# Designing a minibinder against a Capnocytophaga lipocalin-like protein

Our binder covered a face of β-strands, along with the loops beside them, on a lipocalin-like domain-containing protein from Capnocytophaga. That surface mixed small polar side chains with hydrophobic ones and had charges around its rim. All the structures and outcomes here were computed, and nothing was measured experimentally.

Target sequence: MKKVLLLLMGLIALGCSKKEEDKIVPKDIEVSWTYIENEGEHNEKYVNLAFSYDEYILTIIDKLWSKTRVEKGNYSYDYPNLLMTSKDGSLSIKGSINEKKDRLTLYKFKTIYFIPKTENIVLRHRWNE

Starting binder, 89 residues: SEEEDKEIDELIEELLELLDDQPVEARKFLVSLISLLYLFKSSKNPESKKRIARRIIREIRRFRKRVSDPRLARVLRRVVSFLARALRQ

The binder laid its second helix across the strands, with the first and third helices contributing at the sides. Each trial was made on the best design so far, which I'll call the working design, and compared with it.

## Trial 1: F29Y, Y38F and S42P

Together, F29Y, Y38F and S42P were predicted to impair binding. These second-helix residues had rested on target W127, on T68 and V70, and on K72, respectively. The variant could not be placed reliably, and the starting design stayed. Proline disrupts helices, making it a suspect, but the three effects could not be separated.

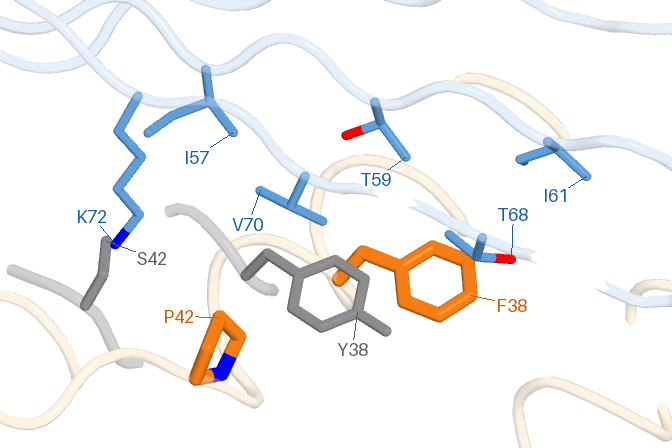
Y38F and S42P near target T68, V70 and K72, with old side chains gray, new ones orange and target residues blue. Throughout, dashed lines are the polar contacts of just the one model drawn; only those that persist from model to model count as bonds in the text.

## Trial 2: S48R

S48R ranked higher and became the working design. The serine, in the third helix, had only grazed target S52 and Y53. Arginine lay against Y53 and formed salt bridges with target D54 and E55, so its length and charge probably suited this acidic loop. The pose also shifted, costing binder S32 its contact with target W127 and binder R55 its hydrogen bond to the backbone of target E30.

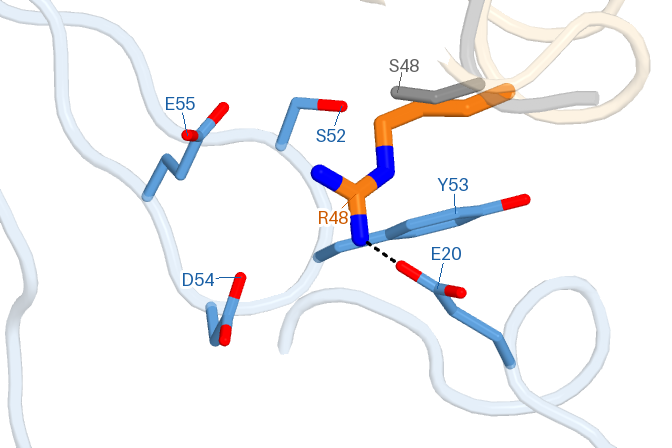
S48R beside target Y53, D54 and E55.

## Trial 3: S35Q

Predicted binding was greatly reduced by S35Q. From the second helix, serine had hydrogen-bonded to target N48 and T59. With glutamine, no dependable pose emerged, and the change was dropped. Glutamine can make hydrogen bonds too, so I suspect it was simply too large to fit between helix and sheet.

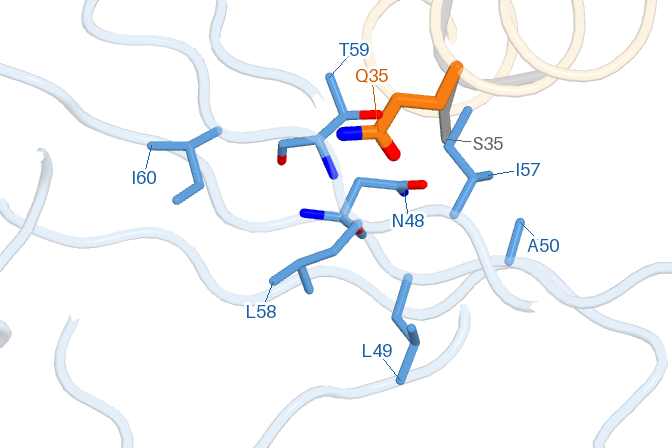
S35Q laid onto the earlier design's pose, near target N48, A50 and T59.

## Trial 4: R55Y

R55Y was predicted to strengthen binding substantially and was carried forward. In the shifted pose, this third-helix arginine had hydrogen-bonded to the backbone of target F51. Tyrosine instead settled against target I24 and V31, nonpolar partners that plausibly favored a ring over a charge. Elsewhere, binder L39 gained contact with target A50 and binder R58 paired with target D22, while binder Y38 lost contact with target T68.

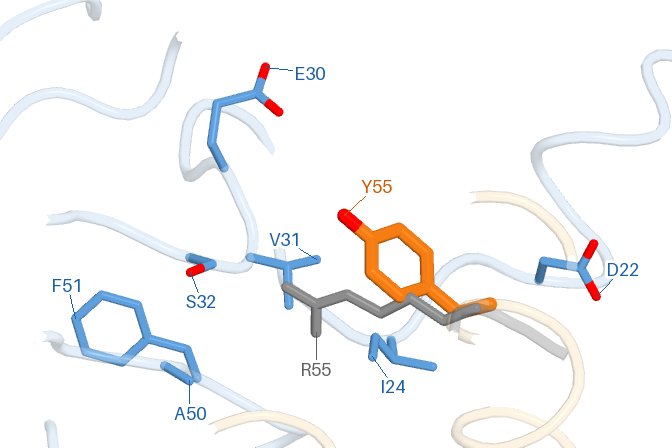
R55Y with target I24, V31 and F51.

## Trial 5: D20A, S35G and R51K

The combination of D20A, S35G and R51K was predicted to improve binding, and all three entered the working design. In the first helix, alanine touched target K63 as aspartate had. Glycine gave up serine's hydrogen bonds to target N48 and T59. In the third helix, lysine packed against target I24, which arginine had only brushed.

Around them, binder L16 moved from target I61 to S66 and T68, binder I34 reached I61, and binder V31 left target N48. No single change could take the credit, but position 35 apparently needed smallness more than hydrogen bonds.

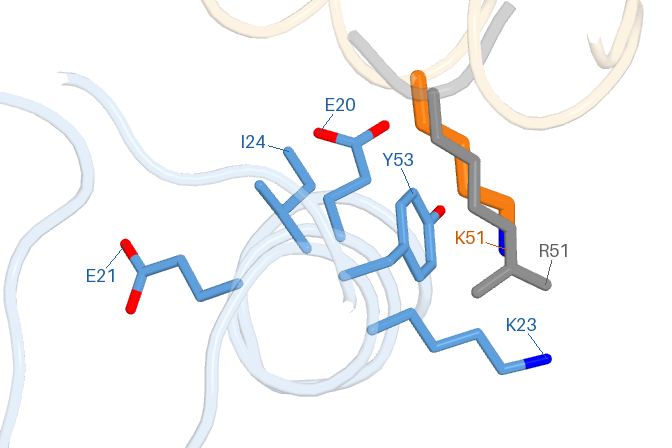
R51K near target E21, K23 and I24.

## Trial 6: R27Q

With R27Q, the design ranked far lower and was set aside. The second-helix arginine had formed a salt bridge with target E44, despite lying near the positive target K63. The variant adopted a different pose, with glutamine hydrogen-bonded to target T68. I infer that a positive charge here helped hold the binder in place.

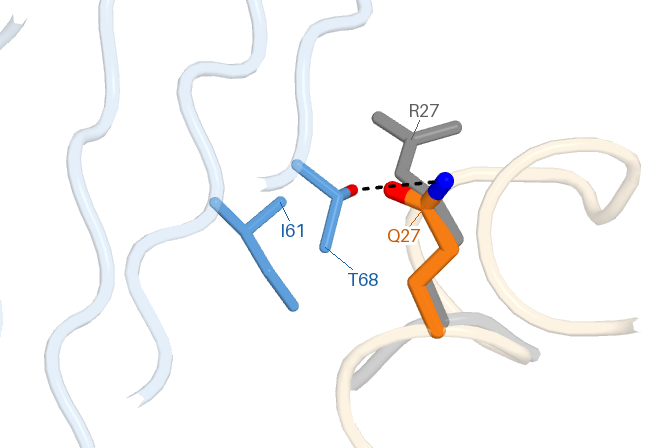
R27Q near target I61 and T68, with the old binder laid onto the new pose.

## Trial 7: L39K

L39K was predicted to destabilize the complex severely, so leucine stayed. From the second helix, it had nestled among target A50, F51, S52 and I57. Lysine ended up against target E30 in another pose, probably because burying a charge in that largely nonpolar patch was too costly.

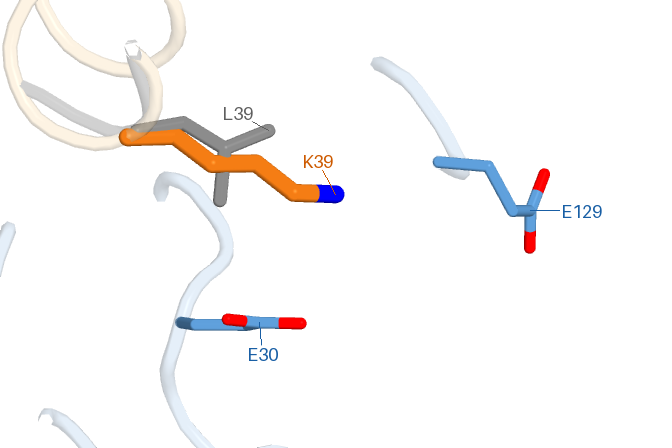
L39K near target E30 and E129, with the old binder laid onto the new pose.

## Trial 8: E25D

E25D left predicted binding essentially unchanged and was not kept. This second-helix glutamate had skimmed target W127 and N128, and the shorter aspartate skimmed only W127, so there seemed little to lose. A new contact between binder S42 and target I57 brought no clear benefit.

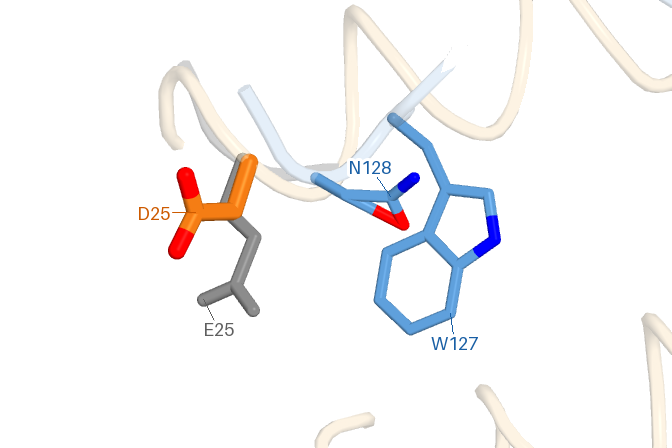
E25D beside target W127 and N128.

## Trial 9: R58I

R58I ranked about level with the working design, which stayed. By now this third-helix arginine no longer paired with target D22 and only grazed target E21. Isoleucine found no lasting partner, suggesting that the position lay outside the useful interface.

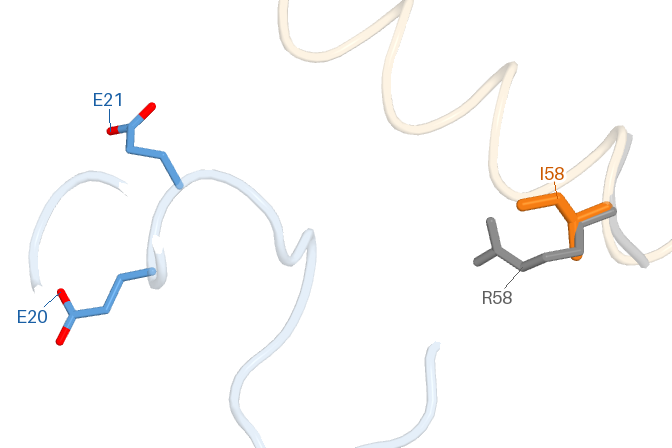
R58I near target E20 and E21.

## Trial 10: E25R

Reversing a charge with E25R made little difference to predicted binding, and glutamate remained. Arginine brushed target W127 and E129 rather than W127 and N128, without forming a salt bridge. Binder I52 also gained contact with target S52. A nearby opposite charge was apparently not enough at this loose edge.

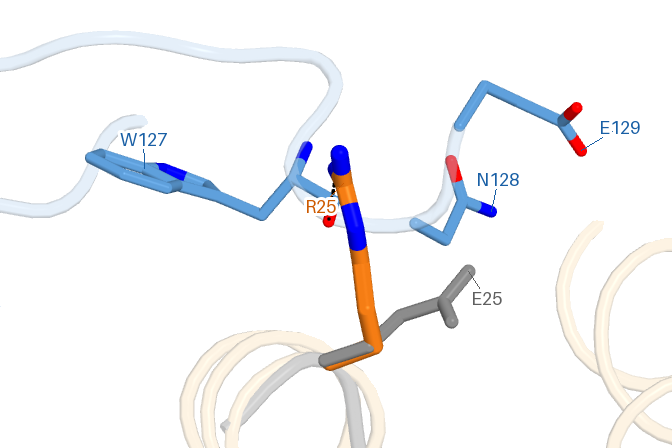
E25R with target W127, N128 and E129.

## Trial 11: R58K

Predicted binding was about the same with R58K, which was not adopted. Lysine preserved the charge but replaced arginine's faint touch on target E21 with no persistent contact. Charged or hydrophobic, this side chain seemed to matter little.

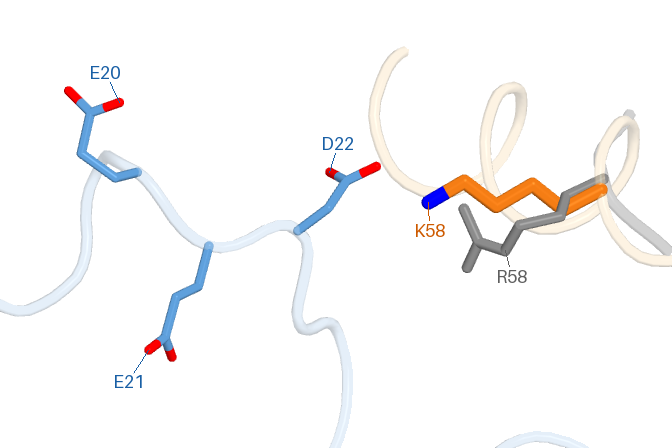
R58K near target E20, E21 and D22.

## Trial 12: A20I, E25Q and Y38F

Taken together, A20I, E25Q and Y38F ranked much like the working design, and none was kept. Isoleucine still touched target K63, and glutamine still skimmed target W127 and N128. Phenylalanine preserved tyrosine's packing on target T59, T68 and V70 but lost its hydrogen bond to T68, while binder L16 left target S66. The ring at 38 probably mattered more than its hydroxyl, although the changes could have offset one another.

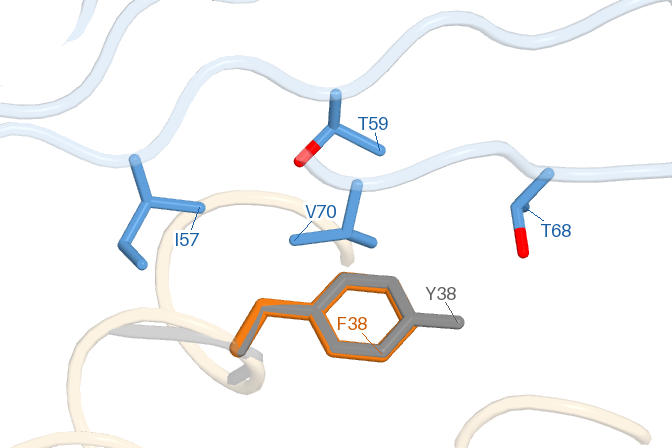
Y38F over target T59, T68 and V70.

## Trial 13: V24S

V24S was predicted neither to strengthen nor to weaken binding appreciably, so valine stayed. In the second helix, it had leaned on target E39, and serine hydrogen-bonded to that same residue. At the rim, where water competes for hydrogen bonds, this may have been an even trade.

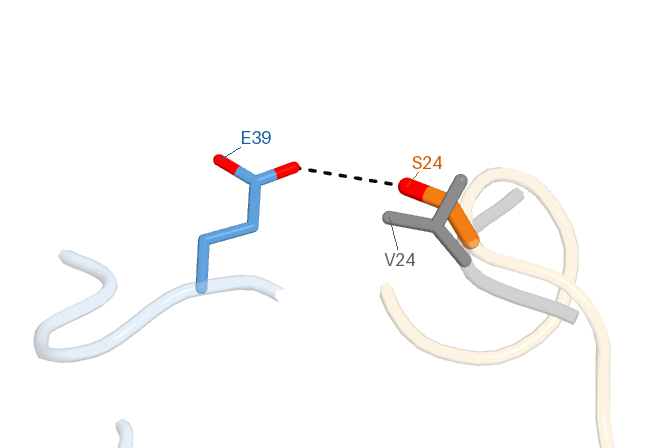
V24S beside target E39.

## Trial 14: R27K

With R27K, predicted binding held steady, and the working design stood. Lysine retained the salt bridge to target E44, added one to E39 and no longer sat close to target K63. Binder L16 moved from target S66 and T68 to I61, binder L19 also reached I61, and binder E25 met target N128, while binder K28 lost target I36. Set beside the glutamine result, this suggested that position 27 needed a positive charge, which either residue could supply.

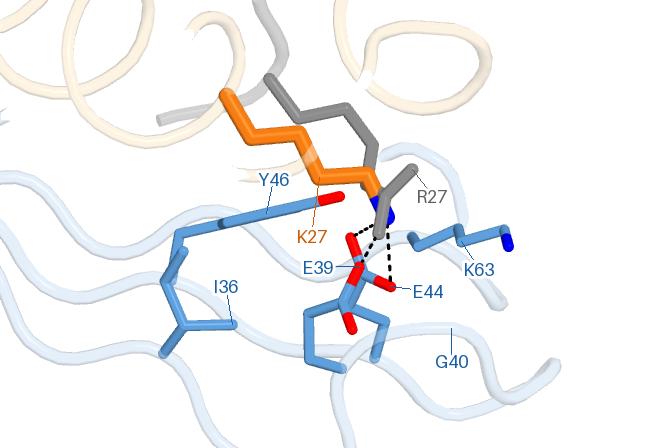
R27K among target E39, E44 and K63.

## Trial 15: L36I

L36I produced no clear shift in rank and was left behind. This second-helix leucine had packed against target S32, and isoleucine touched target V31 as well. Binder V31 regained target N48, while binder R66 lost target W127. Both hydrophobic shapes seemed to fit.

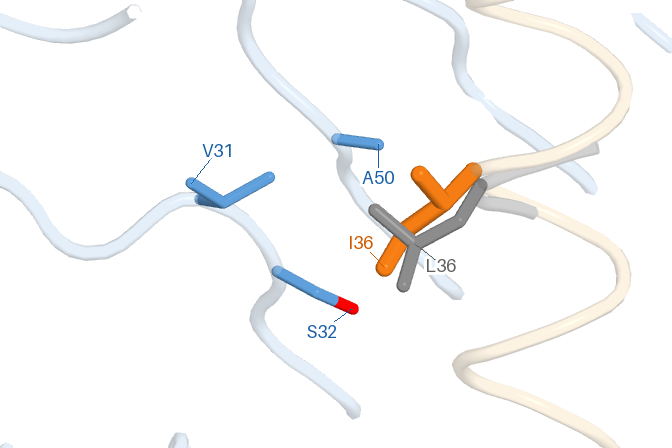
L36I with target V31, S32 and A50.

## Trial 16: V24K, R27K and V31Y

Combining V24K, R27K and V31Y was predicted to weaken binding greatly, and none was carried forward. K24 still touched target E39, and K27 kept the salt bridge to target E44 while lying near K63. In the second helix, Y31 preserved valine's packing on target Y46 and I61, reached I36, and hydrogen-bonded to E44 and, through backbone, Y46. Binder I52 met target S52, but the first helix rearranged, with L16 trading target S66 and T68 for I61 and A20 losing target K63.

The contacts alone did not explain so large a drop. Since R27K had been tolerated by itself, crowding by the tyrosine was plausible, but V24K or the combination could have been responsible.

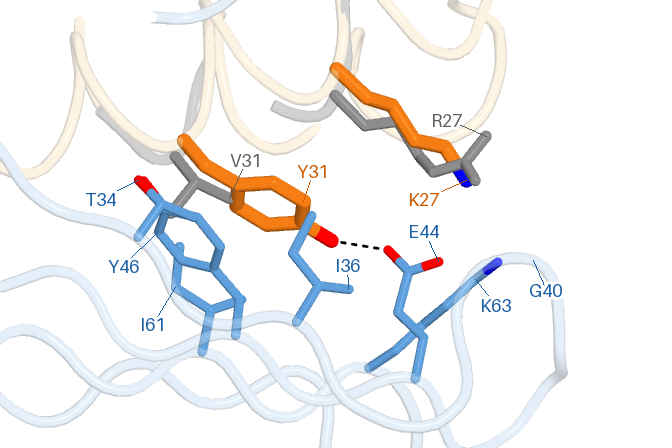
V31Y and R27K near target I36, E44, Y46 and I61.

## Trial 17: L19I

L19I had little effect on predicted binding, so leucine remained. From the first helix, it had lightly touched target Y46, I61 and K63, and isoleucine packed more closely on Y46 and K63. Binder V31 regained target N48 as binder L16 lost target S66, perhaps balancing the gains.

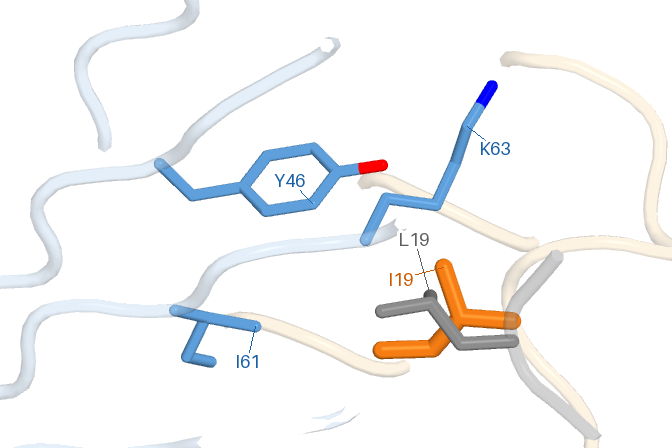
L19I beside target Y46, I61 and K63.

## The final design

The best design was the one reached in trial 5, carrying D20A, S35G, S48R, R51K and R55Y. It ranked far higher than the start, and its interface was predicted with confidence.

Final sequence: SEEEDKEIDELIEELLELLADQPVEARKFLVSLIGLLYLFKSSKNPERKKKIARYIIREIRRFRKRVSDPRLARVLRRVVSFLARALRQ

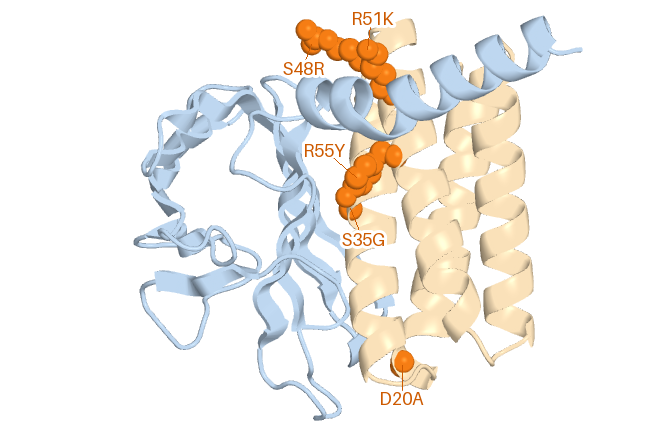
The final complex, with the target pale blue, the binder pale orange and side chains that differ from the start as orange spheres.

## What this target wants from a binder

The predictions favored a second helix fitted closely to the sheet. That meant a tiny residue at binder position 35, a hydrophobic one at 39 against target A50, F51, S52 and I57, and a positive charge at 27 facing target E44. The best design also kept a compact valine at 31 on target Y46 and I61, and an aromatic ring at 38 over target T59, T68 and V70.

From the third helix, they favored arginine at 48 beside target Y53 and D54, and tyrosine at 55 against target V31. Binder positions 25 and 58 tolerated varied chemistry, and 19 and 36 accepted leucine or isoleucine.

The predictions argued against bulk at 35, a charge at 39 and loss of the charge at 27. Proline at 42 and a large ring at 31 also called for caution, though each was tried only alongside other changes.